Q: How does a small helical binder grip a surface where acidic side chains, which favor water or a positive partner, sit among prolines and other nonpolar groups? The target is a VOC family protein from a Thermoleophilaceae bacterium, possibly just one domain.

Target: MQIKQLDHVGVLVDDIEEARAFCEETLGLGLDREATPPELGVHALFFRCGDVTIEVFEIIDPDSTIRPLEAGQRARIDHIALAVEDLGTLVEALAGRGVRPQPTGVGASATAEPLSLAGNLNLWTDAETSDGVVYQLVEKGTG

Starting minibinder: VNYFKLLEAMAGRLARAIKDGDRDLIARYARAVRIIERLLRRRGIPESRALRKMRRLLREYARR

Structure prediction before any mutation:
């Protein structure tokens, strides 16, 4: 089975310090890790929730392909991340069913091909082709 | 993350946005500068030349 686990849910926020305080103080979640991948132009905090994390992130590079929040919007659930066994094979299978990747990245470096982040391969679906939801498909590196 | 390489690339793009009068893009860069300043301070990373240039460009634009 290609889909192995829900990996995380990504939430784009307008104030990451307030979102951090809410996650830690109101929800009682612990910070699992922090990342600032330049390939995406974001700064992200991952909070542990059982076997899953909640990613809270903000856009730091205006050339990022990630759609900014609308005016007045405090937060958006941006994507659902799924851990997969073989990304290349899954992407081909999904293409056969009409699911397409969306170009993801920063400016001219944006790509619809799998993107390497910290040793993992990643691809984001085009929500218009994946039933209205952006899915991040993550193949974990071997280590 | 290499913040210095990121800021160098952004400084050139901001200068171009200012030359073009792209107000929405300039505002997005102003927000980005504030976010990166916070991140650098939290991590004790020294302010770069590129960041100082971007702040100067934004200040000069605001006086126009």
């Amino acid at each position: 089975m290609q889909i192995k686990q829900l990996d995380h849910v990504g939430v784009l926020v307008d104030d990451i310090e307030e979102a951090r305080a809410f996650c830690e103080e109101t929800l009682g979640l612990g910070l699992d890790r922090e990342a600032t991948p330049p390939e995406l132009g974001v700064h992200a905090l991952f909070f542990r929730c059982g076997d899953v994390t909640i990613e809270v992130f903000e856009i730091i590079d205006p050339d990022s392909t990630i759609r900014p929040l609308e005016a007045g919007q405090r937060a958006r659930i941006d994507h659902i991340a799924l851990a997969v066994e073989d990304l290349g094979t899954l992407v081909e299978a999904l293409a056969g069913r009409g699911v397409r990747p969306q170009p993801t990245g920063v400016g001219a470096s944006a790509t619809a091909e799998p993107l390497s982040l910290a040793g993992n391969l990643n691809l984001w679906t085009d929500a218009e082709t994946s039933d209205g939801v952006v899915y991040q498909l993550v193949e974990k590196g071997t280590g | 993350v290499n913040y210095f390489k990121l800021l160098e690339a952004m400084a050139g793009r901001l200068a171009r946005a200012i030359k073009d009068g792209d107000r929405d893009l300039i505002a997005r860069y102003a927000r980005a500068v504030r976010i990166i300043e916070r991140l650098l301070r939290r991590r004790g990373i020294p302010e770069s030349r590129a960041l100082r240039k971007m702040r100067r460009l934004l200040r000069e634009y605001a006086r126009r």

A: It has to balance charge pairing with nonpolar fit. The binder's first two helices face the site, with arginines pairing with target E17, E34, E58, D61 and D63. All structures and outcomes here are predicted, not measured.

Q: Each variant is compared with the template, the best design so far. What does V1I/I35H do?

A: It outperforms the start in silico and becomes the template. The binder repositions, and I1, in its opening loop, meets target E34, T36 and H43, where valine met T36 and P38. In helix 2, H35 only grazes target E58, while isoleucine lay against E58 and I60. Binder N2 gains a backbone hydrogen bond to target T36. Neither substitution can be credited alone.

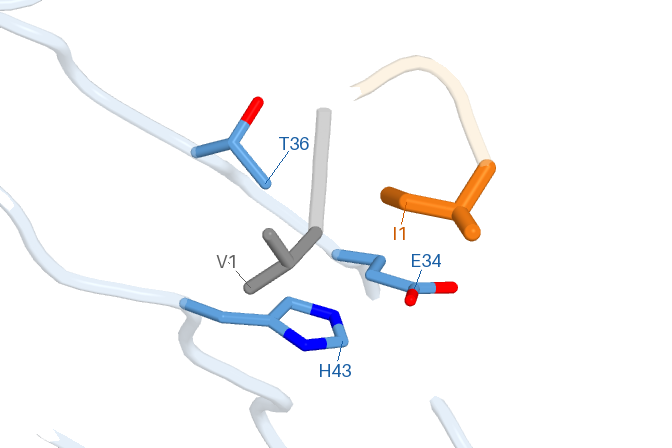
V1I near target E34, T36 and H43, with the old binder overlaid on the new pose; old side chains are gray, new ones orange and target residues blue. Dashes in these pictures mark polar contacts in a single prediction; some don't hold up in repeat predictions, and the text doesn't count them.

Q: And reversing just one, with I1V?

A: Predicted binding is far weaker, with no reliable placement. Valine is a carbon smaller, so this template may depend on isoleucine's reach toward target E34, T36 and H43.

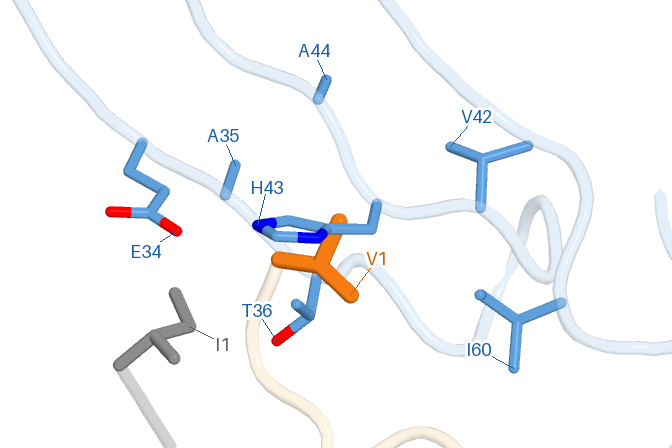
I1V overlaid on the earlier pose, near target E34, T36 and H43.

Q: What about I1T/M10Y?

A: It is far inferior by the score, and its position is uncertain. Threonine makes the binder's tip more polar, while tyrosine puts a rigid ring in helix 1, where flexible methionine fitted against target I60 and D61. Either could be responsible.

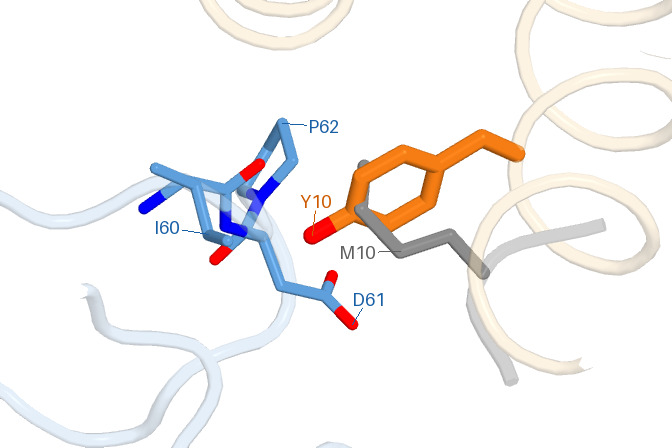
M10Y beside target I60, D61 and P62.

Q: How does L6S, in helix 1, fare?

A: It underperforms badly in silico, yielding no trustworthy complex. Leucine covers target G41 and I60, a nonpolar patch that small, polar serine probably cannot fill.

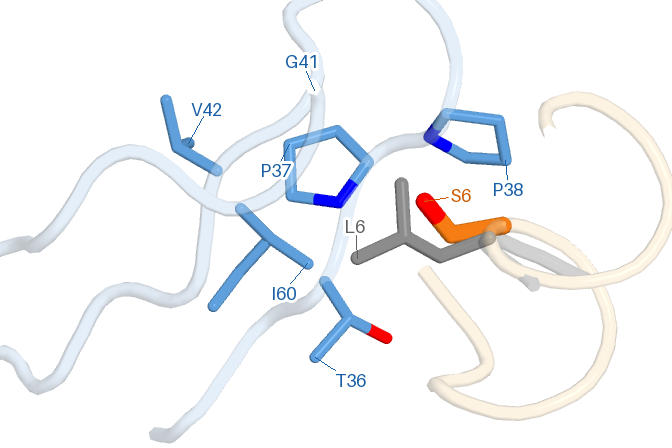
L6S overlaid on the earlier pose, near target P38, G41 and I60.

Q: What happens with Y3F, in the same helix?

A: It is predicted to bind more tightly and is carried forward. The ring still rests against target T36 and H43, although removing the hydroxyl ends its hydrogen bond to H43. That bond may not have repaid the cost of taking the hydroxyl out of water.

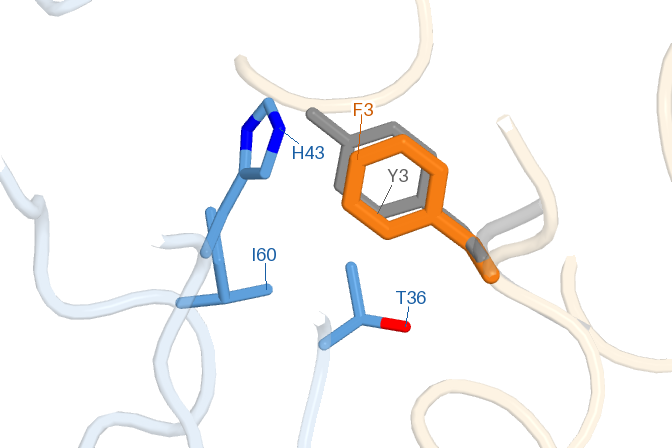
Y3F beside target T36, H43 and I60.

Q: And L25I, in helix 2?

A: This variant is far inferior by the score. Leucine touches target D63, but isoleucine makes no lasting contact, and binder Y29 loses target D61. Branching nearer the backbone may spoil the fit along this target loop.

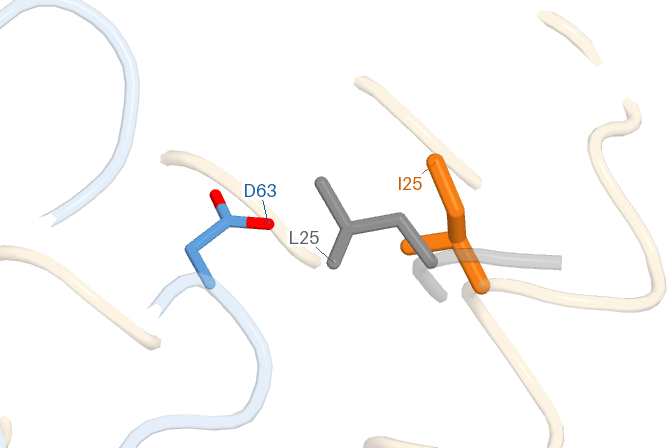
L25I near target D63.

Q: What does L6F do?

A: It is predicted to bind much more weakly, without a dependable docking position. Given the serine result, the spot over target G41 and I60 seems to need leucine's size and shape as well as its nonpolar character.

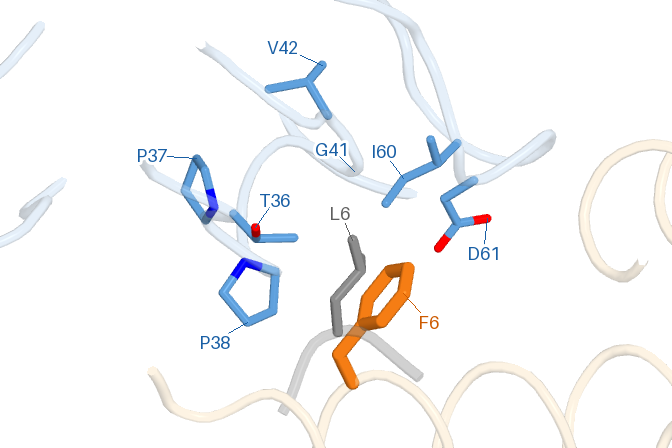
L6F among target P38, G41, I60 and D61.

Q: How about R28I, in helix 2?

A: The variant underperforms heavily in silico and cannot be placed reliably. Arginine lies against target P62, next to acidic D63. Isoleucine gives up both length and positive charge, and either might matter.

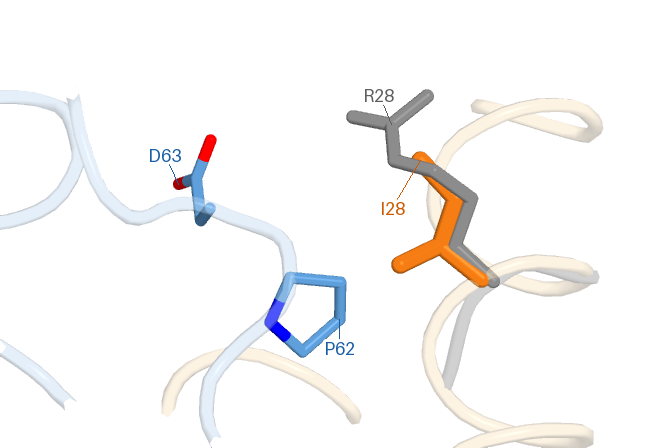
R28I overlaid on the earlier pose, near target P62 and D63.

Q: What comes of I1V/N2D/L6F/H35K?

A: It is inferior by the score. The binder settles differently: V1 touches target P38 instead of E34 and H43, D2 loses the backbone bond to T36, and F6 trades G41 for P38 and D61 while keeping I60. K35 touches target E58 without histidine's hydrogen bond. Phenylalanine can therefore be accommodated in another pose, but the individual effects cannot be separated.

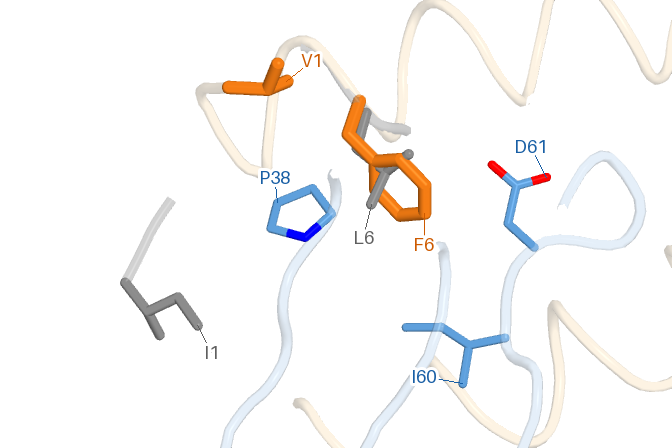
L6F and I1V with target P38, I60 and D61, the old binder overlaid on the new pose.

Q: And R42K, in helix 2?

A: It outperforms the template in silico and replaces it. Lysine keeps the positive charge and the contact with target E17, while binder H35 settles against target E58 and binder L39 reaches E17. The slimmer side chain may let the helix sit closer.

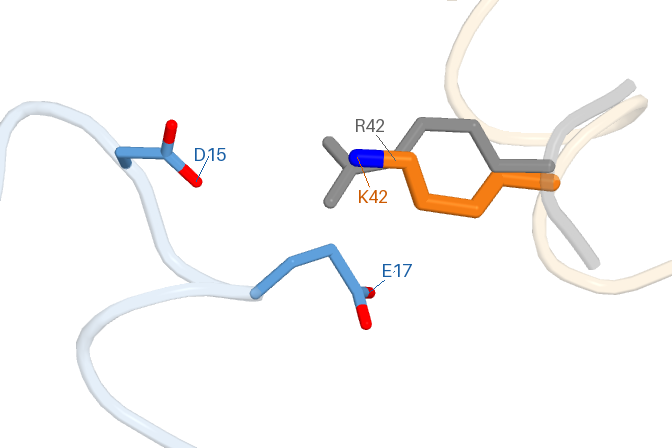
R42K near target D15 and E17.

Q: What does N2T do in the opening loop?

A: Weaker binding is predicted. The backbone bond to target T36 disappears, and threonine merely brushes P38. As the binder moves, its F3 loses target H43 and its L6 loses G41. Asparagine may favor a backbone shape that branched threonine adopts less readily.

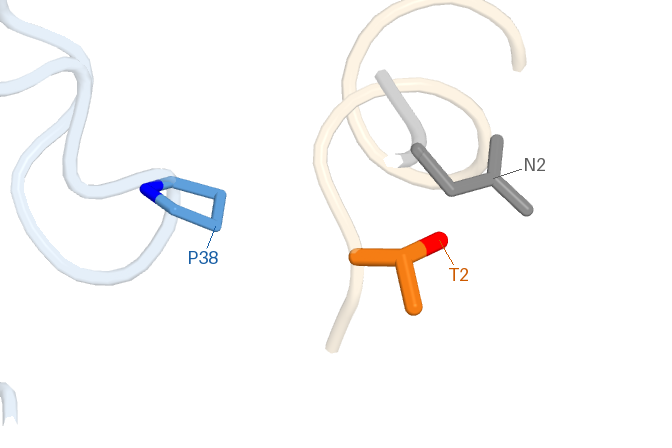
N2T near target P38, with the old binder overlaid on the new pose.

Q: How does I1K fare?

A: By the score it is far inferior, with no credible pose. Isoleucine touches target E34, so lysine might seem a natural partner. An exposed salt bridge often gains little, however, and a compact nonpolar group may suit the spot better.

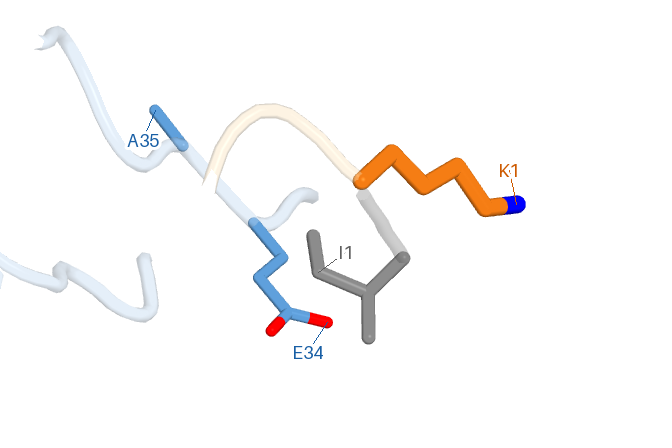
I1K near target E34 and A35.

Q: And I1V on the present template?

A: Here it is superior by the score and is kept. Valine touches target E34 just as isoleucine does, so the contacts do not explain the gain. The same substitution fared far worse before Y3F and R42K, suggesting that its effect depends on the rest of the binder.

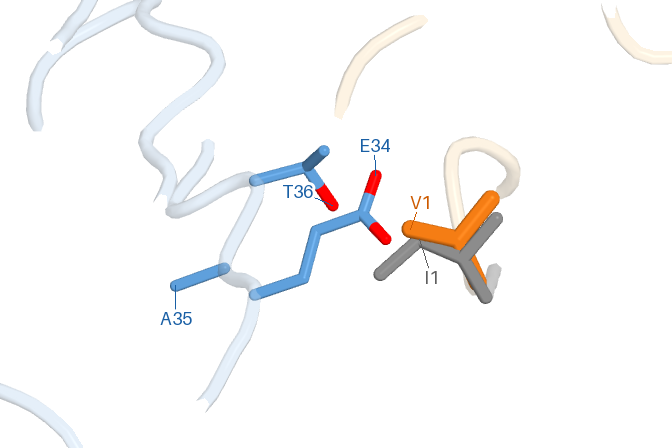
I1V beside target E34, A35 and T36.

Q: What about N2T with valine in front of it?

A: It again underperforms in silico. The backbone bond to target T36 goes, threonine only skims P38, and the displaced binder loses F3's contacts with target T36 and H43. The repeat supports asparagine's role in positioning this end.

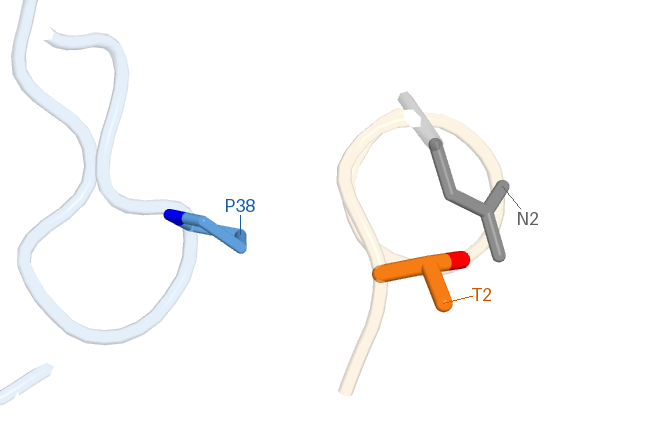
N2T beside target P38, with the old binder overlaid on the new pose.

Q: What does A9V/H35K/L39S/A50G do?

A: It is predicted to bind more tightly and becomes the template. In helix 1, V9 rests on target P38, which alanine hardly reached. K35 replaces histidine's hydrogen bond to target E58 with a salt bridge and also bonds to the backbone of D14. S39 gives up leucine's contact with target E17, and position 50, in helix 3, stays clear of the target. Better nonpolar coverage and charge pairing are plausible reasons, though no substitution is isolated.

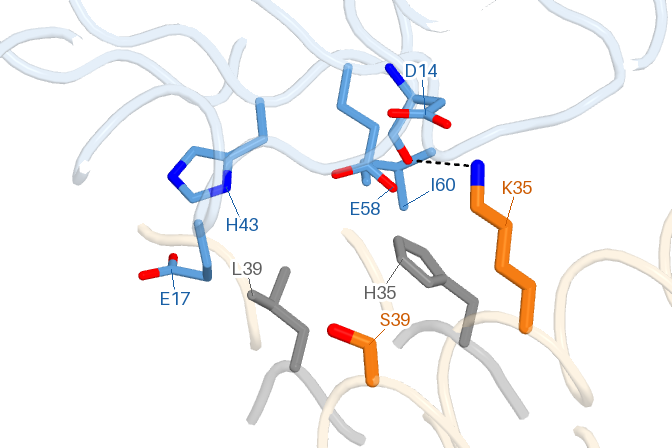
H35K and L39S with target D14, E17, H43, E58 and I60.

Q: And R31V/E47D?

A: In silico, it underperforms by a wide margin. Neither position, in helix 2 and the following loop, holds a persistent target contact before or after. Yet binder N2 loses its bond to target T36, and binder F3 loses H43. The cause is presumably indirect, perhaps valine's weaker helix preference or the lost positive charge.

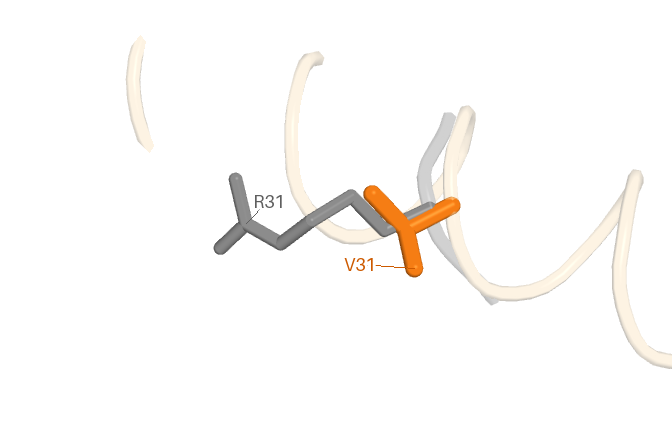
R31V, with no target residue close enough to be drawn.

Q: Which design is best overall?

A: The one carrying Y3F/A9V/I35K/L39S/R42K/A50G relative to the start. It is far superior to the start by the score, and its interface is modelled with confidence.

Final design: VNFFKLLEVMAGRLARAIKDGDRDLIARYARAVRKIERSLRKRGIPESRGLRKMRRLLREYARR

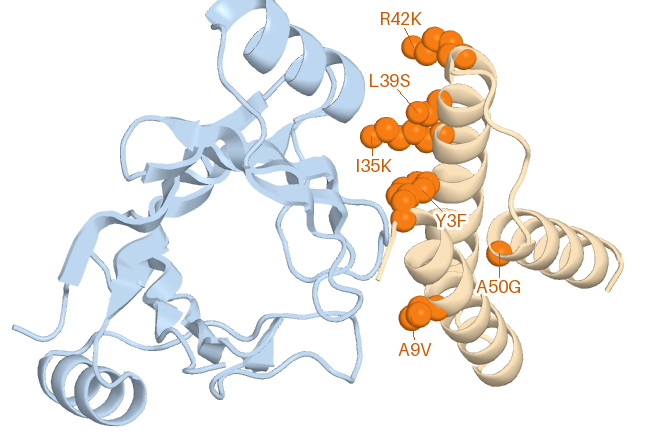
The final complex, with the target pale blue, the binder pale orange and side chains that differ from the start as orange spheres.

Q: What does this target want from a binder?

A: The predictions favor a fitted nonpolar face on helix 1: F3 against target H43 and I60, L6 over P38, G41 and I60, V9 on P38, and M10 against I60 and D61. Ahead of it, a compact nonpolar first residue and N2 hold target T36 through backbone bonds.

Around that face, they favor positive side chains, with binder R13, R28, K35 and R43 pairing with target D61, D63, E58 and E17 respectively, and lysine over arginine at 42. Binder L25, Y29 and A32 cover the target's D61 to D63 loop.

They disfavor lysine at binder position 1, threonine at 2, serine or phenylalanine at 6, and isoleucine at 25 or 28. Even substitutions that make no direct contact can cost predicted affinity, so each needs judging in its current template.